# Refining a minibinder against a bacterial RES domain-containing protein

The starting design is a 63-residue minibinder with three helices, set against a bacterial RES domain-containing protein.

Target sequence: MTDRPAFRSWRSYWNFSREVSRRRRYIWSEETKVFLDTVAATVDKRIRELPPSKVFWRAQLGHGWRFEDQIDDDIPAAFEPKRMRPLADRAYEGRVNPKGIPCLYIATTKDSAMSEVRPGVGSLISVAQFKTTRALRLVDCSVHHASQKFYLEEPDADEREEAVWAQIDHAFADPVTRSDDTAGYAPTQLLAELFADLGYDGVVYKSAFGDDGFNIALFDLDAAEQLNCFLYRARKAVFEFTQEDNPYFIRKKSED

Starting design: MRDYPRFDSQAEYIAFFRQFFTDEELQDLLQDFFDRFQHLIESDEDYIRFLQNFYYFELRRRQ

Here is the predicted structure of the unmutated complex.
Amino acid sequence: MTDRPAFRSWRSYWNFSREVSRRRRYIWSEETKVFLDTVAATVDKRIRELPPSKVFWRAQLGHGWRFEDQIDDDIPAAFEPKRMRPLADRAYEGRVNPKGIPCLYIATTKDSAMSEVRPGVGSLISVAQFKTTRALRLVDCSVHHASQKFYLEEPDADEREEAVWAQIDHAFADPVTRSDDTAGYAPTQLLAELFADLGYDGVVYKSAFGDDGFNIALFDLDAAEQLNCFLYRARKAVFEFTQEDNPYFIRKKSED
Amino acid sequence: MRDYPRFDSQAEYIAFFRQFFTDEELQDLLQDFFDRFQHLIESDEDYIRFLQNFYYFELRRRQ
């Protein structure tokens, strides 16, 4: 007999997500405790190790200033290094971190990093490379971000595990549309806190912007150091749209 | 007044709807349901109720 616990249902992530988003976020139900214990026991297949000295990208919307001798005046320049890092005691919440507890968000590509700050066309963006300072153990929540399986009947334990982790992957990848739905961050923030408590250094997840990029959130702000900073301007935005509903049509009246 | 059976579990209503749909049809409808309405589900009761209503809507459409 294996001592690997199994998720109760292929729907267990949805039940957890609804519970922590809408009911008990901090003082957990027994069902939530069991779910999180099962996540902890099954995370072993999701470990990604990064060596030191790997280079990633971080962007911040906006710019600083530097003095230009040629015109005897200040011109736009990339932010100073401290503007490129989260403040240790004043972090805004994100997908991985609650308000007031910072983490370092970085991306595998420059374009993904700049897209994540959601610039308007013509906006100036400060973007920097960050280098990992030590070996890191990350939880990979990007594996099945674009696929979900749905079951007519409960599948076996291995299929339930795959389904739940695919739903976790999807949850980390799914864009949260506005600060007015801040409850949407609760499930991923709780999972991230679990991963930090288990001793992992961060989370990898799929970027909502583009096909090629991944995001990394590091729990330790000192796990990466800034190398440089560049000033960019957003020149073009490309959107892809899908229809969400059946259309209705307004009938014109014939003449009276 | 409509008299439709109501079920409290997925196993029960899937067994009922198998009288009218193949498993392939049920699976296709399930995928379509989640693609379109997953974000509206706020409880297990919503899931059970909405999915049953969705299958009943499709059953009525066939007849």

The binder's first two helices meet a target loop that includes Phe150, Tyr151, Leu152 and Glu153. Its second and third helices also reach the target's Trp10, Arg11, Trp14 and Arg18. All structures and binding effects here are computed, and none has been tested by experiment. Each mutant is compared with the parent sequence, meaning the best design up to that point.

## 1. Q38F

Q38F is predicted to render the binder more potent at binding the target. Gln38, in helix 2, lies against target Trp14, whereas Phe38 settles against target Gln148 and His170. The binder repositions, and its Gln31 gains a hydrogen bond to the backbone of target Gln148. The aromatic ring probably offers this patch a better surface than an amide does. This mutant becomes the parent sequence.

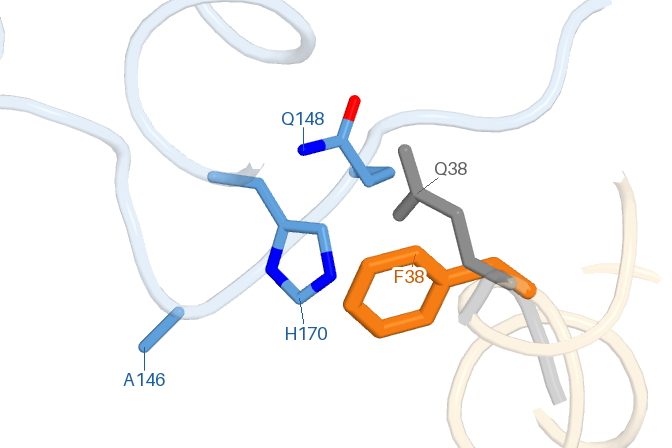
Q38F near target Ala146, Gln148 and His170, with the old binder laid onto the new pose, the old side chain gray, the new one orange and target residues blue. The close-ups each come from a single predicted structure, whose polar contacts are dashed; the text counts only contacts that most of the models share.

## 2. E42R and S43D

Given E42R and S43D, the model expects greatly improved binding. In the loop before helix 3, Glu42 only grazes target Trp14 and Arg18, and Ser43 rests against that arginine. The binder moves, and Arg42 forms a salt bridge with target Asp174 and a backbone hydrogen bond to target Ser17, while Asp43 pairs with target Arg22. Complementary charges plausibly explain the gain, though this mutant cannot divide the credit. Both mutations are carried forward.

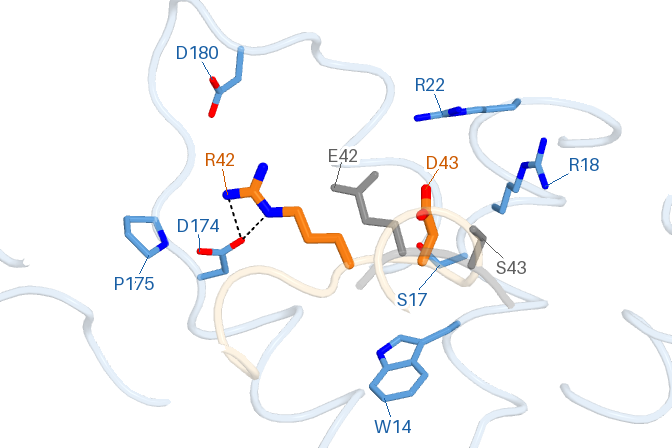
E42R and S43D among target Ser17, Arg18, Arg22 and Asp174.

## 3. Y47F

After Y47F, the binder is expected to show about the same affinity as the parent sequence. Either ring at this helix 3 position touches target Trp10, Arg11, Trp14 and Phe150, suggesting that the hydroxyl contributes little. Tyr47 stays.

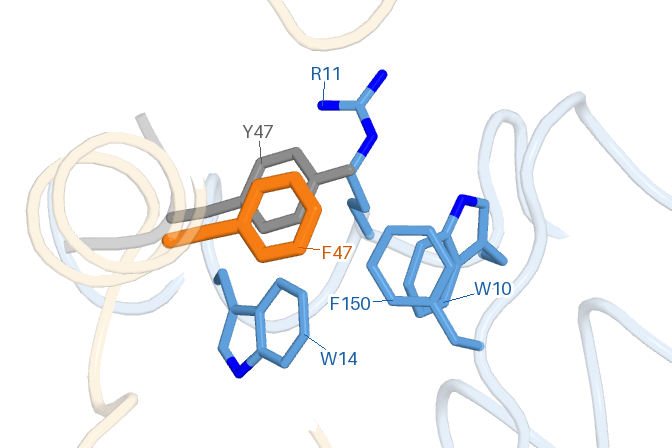
Y47F beside target Trp10, Arg11, Trp14 and Phe150.

## 4. Q10F and A11E

Relative to the parent sequence, the Q10F and A11E mutant is predicted to bind worse. Gln10, in helix 1, hydrogen-bonds to target Arg11 and the backbone of target Tyr151 and Leu152. Phe10 leans on target Trp10, Arg11 and Phe150 but cannot replace those bonds. Glu11 adds a salt bridge to target Arg11 where alanine had no lasting contact. The lost hydrogen bonds may outweigh these gains, but neither mutation is tested alone. Both are dropped.

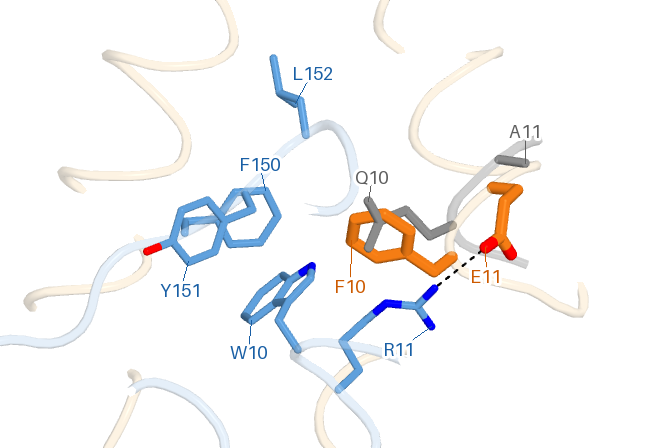
Q10F and A11E near target Trp10, Arg11, Phe150, Tyr151 and Leu152.

## 5. F38H and D43N

With F38H and D43N, the modelled association deteriorates sharply. In the parent sequence, Phe38 touches target Trp14, Gln148, Gln167 and His170, and Asp43 pairs with target Arg22. The binder slips, leaving both new residues disengaged. A more polar ring, a missing negative charge or both could be responsible, and neither mutation is kept.

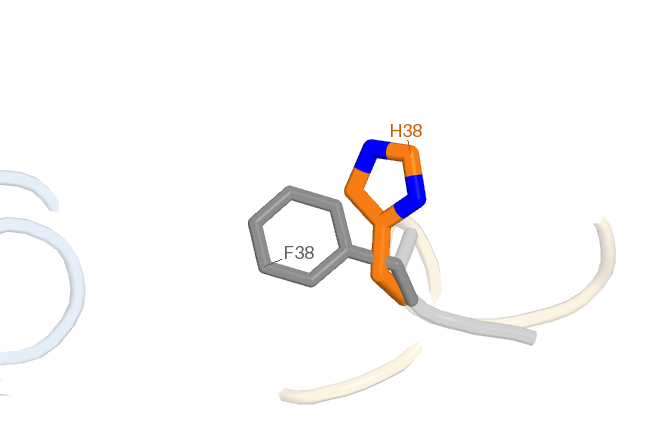
F38H, with the old binder laid onto the new pose and no target residue close enough to draw.

## 6. D43L and E45Y

D43L and E45Y render the binder far less potent in the prediction. Asp43 and Glu45, the latter in helix 3, both lie against target Arg18 and form salt bridges with target Arg22. The mutant cannot be placed reliably, so its contacts are unknown. Removing acids from beside these arginines is a plausible cause. The parent sequence stands.

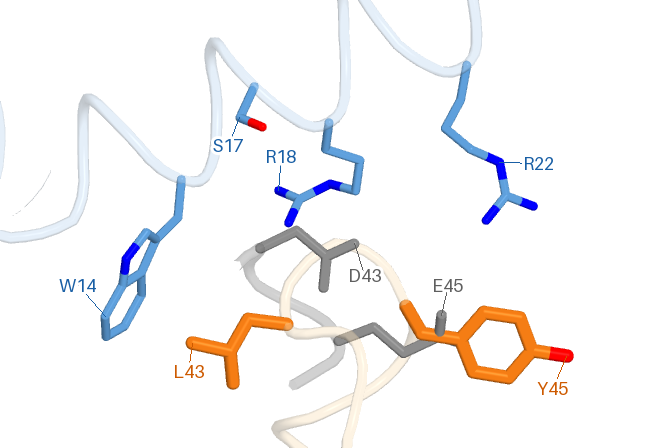
D43L and E45Y near target Trp14, Ser17, Arg18 and Arg22.

## 7. Q31R

Given Q31R, the model expects greatly diminished binding. Gln31, in helix 2, hydrogen-bonds to the backbone of target Gln148 and Phe150 and lies along target Lys149. Arg31 keeps none of this, and the binder shifts. The site appears to suit a neutral amide, which can both donate and accept hydrogen bonds, so Gln31 stays.

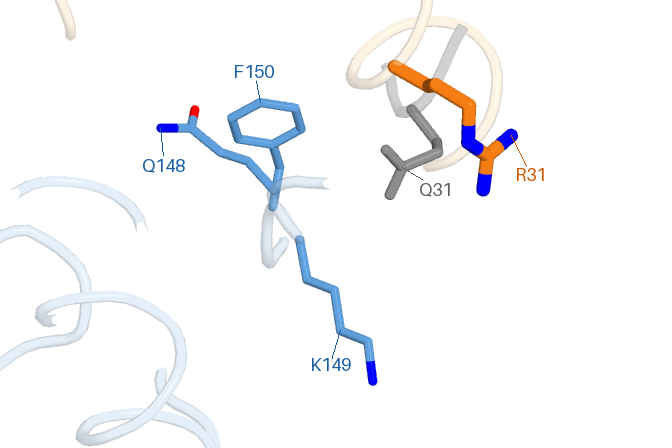
Q31R beside target Gln148, Lys149 and Phe150.

## 8. F38H and I41P

After F38H and I41P, the binder shows a large predicted loss in affinity. His38 leaves the phenylalanine's site for target Thr242. Pro41, in the loop, keeps isoleucine's contact with target Trp14 and adds a backbone hydrogen bond to it. The binder is displaced, however, and its Gln10 loses its bonds to the target backbone. Both mutants containing His38 fare badly, which casts suspicion on histidine without isolating it. Neither mutation is kept.

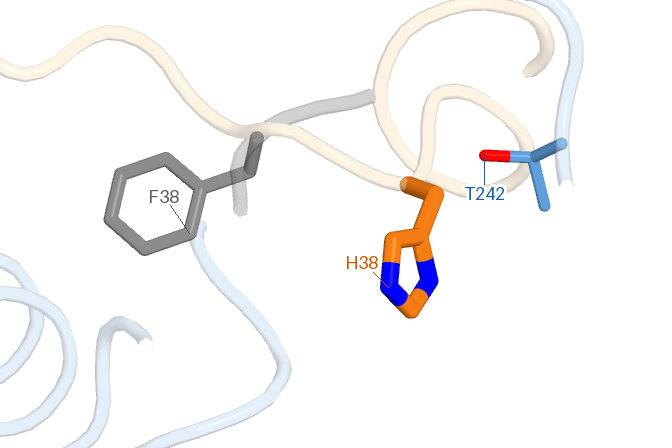
F38H near target Thr242, with the old binder laid onto the new pose.

## 9. F34G

Relative to the parent sequence, F34G is predicted to bind better. Phe34, in helix 2, touches target Trp10, Trp14, Gln148, Lys149 and Phe150, while Gly34 merely brushes Phe150. The binder's Phe38 and Ile41 now reach that target ring. Glycine usually destabilizes a helix, but here removing a bulky side chain may let its neighbors fit better. This mutant becomes the parent sequence.

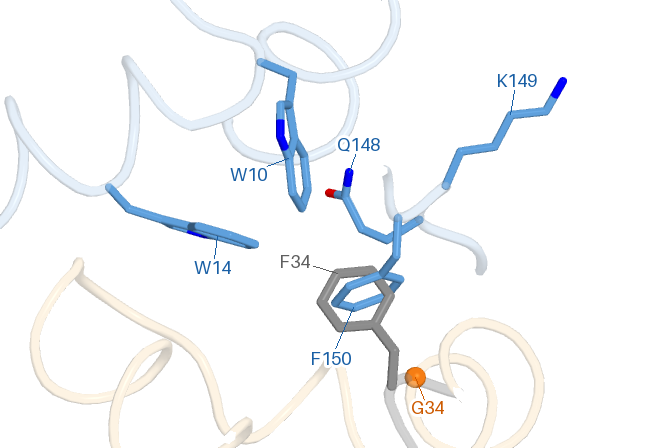
F34G among target Trp10, Trp14, Gln148, Lys149 and Phe150.

## 10. D3S

With D3S, the modelled association weakens greatly. Asp3, near the binder's N terminus, only skims target Lys252, and Ser3 has no lasting contact. The binder moves, and its Arg42 loses the salt bridge to target Asp174. Lost attraction to the lysine may contribute, but so faint a contact hardly explains the effect. Asp3 stays.

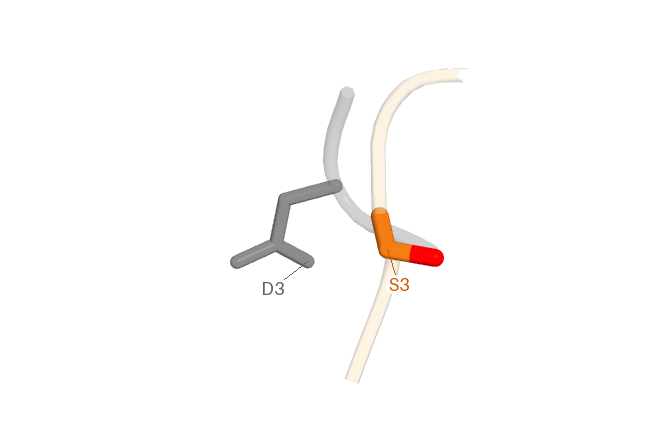
D3S, with the old binder laid onto the new pose and no target residue close enough to draw.

## 11. Q31E

Q31E is predicted to render the binder far less potent. Glu31 loses glutamine's contact with target Lys149 and its hydrogen bonds to the backbone of target Gln148 and Phe150. Glutamate is nearly the same shape but cannot donate a hydrogen bond. Together with Q31R, this suggests that the site needs the amide itself, and Gln31 is retained.

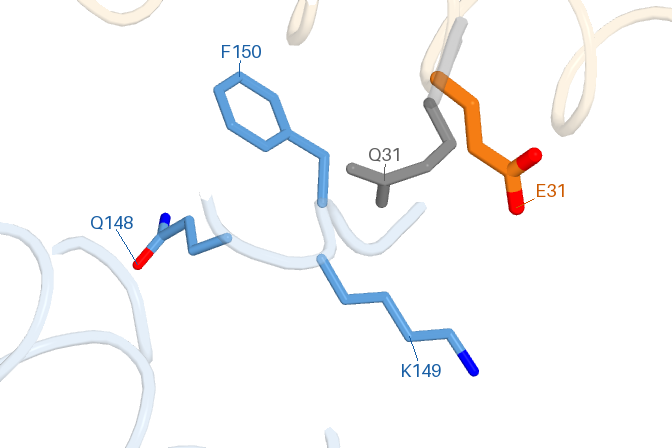
Q31E beside target Gln148, Lys149 and Phe150.

## 12. R18A

Given R18A, the model expects much weaker binding. The binder's Arg18, in helix 1, forms a salt bridge with target Glu153, which short, uncharged alanine cannot do. That pairing probably helps secure this end of the target loop, so the arginine stays.

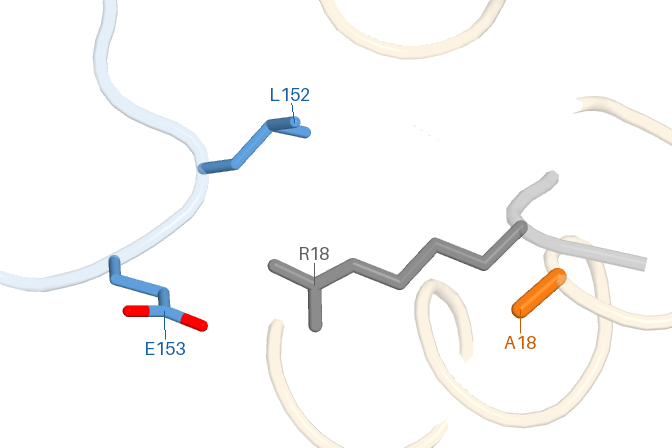
R18A near target Leu152 and Glu153.

## 13. F57P

After F57P, the binder is expected to lose much of its affinity. Phe57, in helix 3, rests against target Asn246, and the mutant yields no trustworthy placement. Proline removes the aromatic ring and lacks the backbone NH that a helix needs, so the damage may extend to the fold. The mutation is discarded.

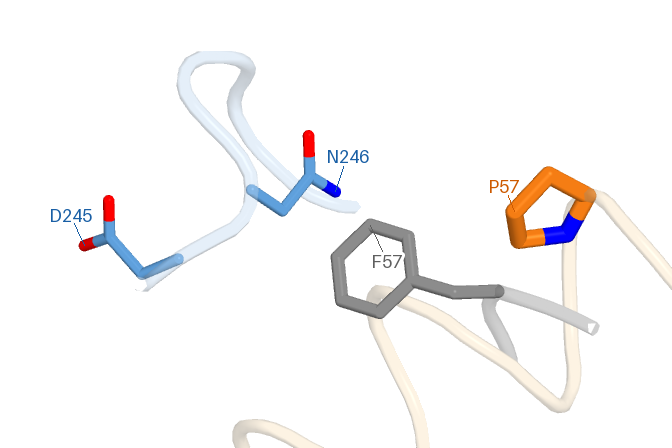
F57P near target Asp245 and Asn246, with the mutant laid onto the earlier design's pose.

## 14. R2E and F37L

Relative to the parent sequence, the R2E and F37L mutant is predicted to bind far worse. Neither position 2, near the N terminus, nor position 37, in helix 2, holds onto the target before or after mutation. Small changes occur elsewhere, but the contacts do not explain the loss. Both mutations are dropped.

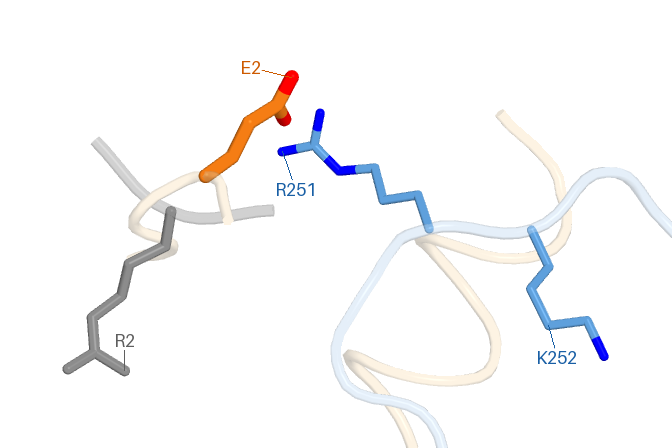
R2E near target Arg251 and Lys252.

## 15. R42G

With R42G, the modelled association deteriorates greatly. Arg42's salt bridge to target Asp174 and backbone hydrogen bond to target Ser17 give way to a backbone bond from Gly42 to target Arg18, and the binder shifts. This single mutation shows that Arg42 matters in the model, perhaps through its charge, although glycine also loosens the loop. Arg42 stays.

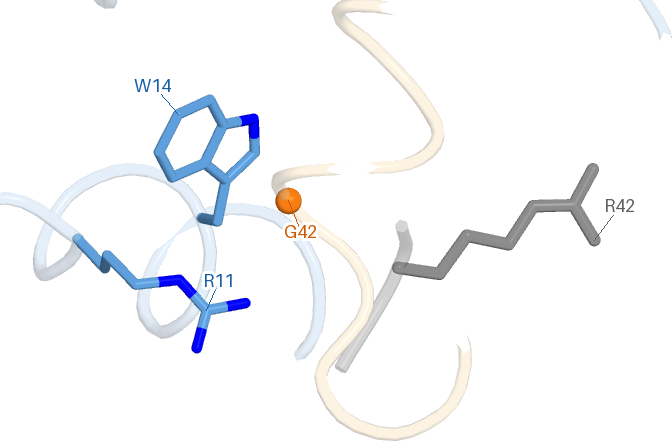
R42G near target Arg11 and Trp14, with the old binder laid onto the new pose.

## 16. R60Q

R60Q renders the binder far less potent in the prediction. Arg60, in helix 3, sits close to target Lys253, while Gln60 has no persistent partner. Separating like charges would ordinarily help, so the local contacts leave this result unexplained. Elsewhere, the binder's Phe50 loses touch with target Phe150. Arg60 is kept.

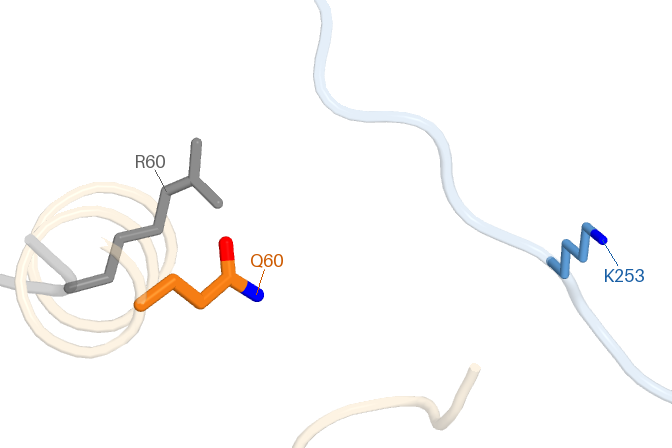
R60Q beside target Lys253.

## 17. F38M

Given F38M, the model expects diminished binding. Phe38 now touches target Ala146, Ser147, Gln148, Phe150 and His170. Met38 keeps Gln148 and Phe150 but trades the others for target Trp10 and Trp14. With the glutamine and histidine results, this suggests a preference for a flat, nonpolar ring. Phe38 stays.

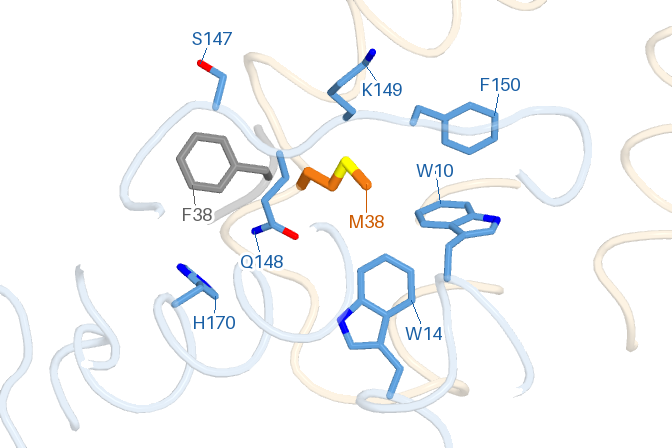
F38M among target Trp10, Trp14, Ser147, Gln148, Phe150 and His170.

## 18. Y4L

After Y4L, the binder shows a large predicted loss in affinity. Tyr4, in the N-terminal loop, makes only glancing contact with target Lys252, and Leu4 makes none that lasts. The binder shifts, and its Gln31 loses the bond to the backbone of target Phe150. The local contacts do not explain why. Tyr4 is retained.

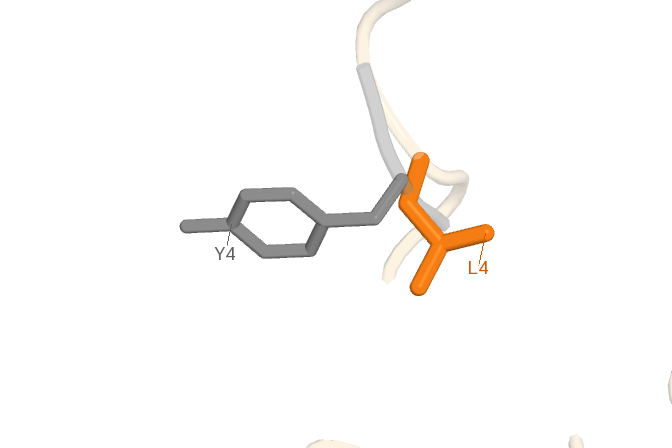
Y4L, with the old binder laid onto the new pose and no target residue close enough to draw.

## The final design

The best design is mutant 9, which carries F34G, Q38F, E42R and S43D. It is predicted to bind far better than the starting design, with a confidently modelled interface.

Final design: MRDYPRFDSQAEYIAFFRQFFTDEELQDLLQDFGDRFFHLIRDDEDYIRFLQNFYYFELRRRQ

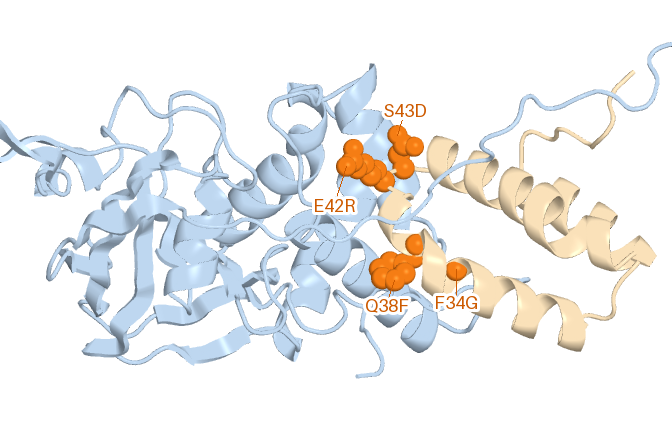
The final complex, with the target pale blue, the binder pale orange and side chains that differ from the start as orange spheres.

## What this target wants from a binder

Along the target loop from Gln148 to Glu153, the predictions favor glutamine at binder position 31 to hydrogen-bond with the backbone, and arginine at 18 to pair with Glu153. Binder Gln10 also bonds to this backbone, though it is never mutated alone. Around target Phe150, they favor phenylalanine at binder position 38, glycine over phenylalanine at 34, and either tyrosine or phenylalanine at 47.

The binder's loop into helix 3 appears to need complementary charges. Arg42 pairs with target Asp174, while acidic residues at binder positions 43 to 45 face target Arg18. Evidence for changing those acids comes only from double mutants.

The predictions disfavor arginine or glutamate at binder position 31, methionine and probably histidine at 38, proline at 57, and stripping the side chains from 18 or 42. They also favor keeping the binder's Asp3, Tyr4 and Arg60, a reminder that a residue with faint or seemingly unfavorable contacts is not necessarily free to change.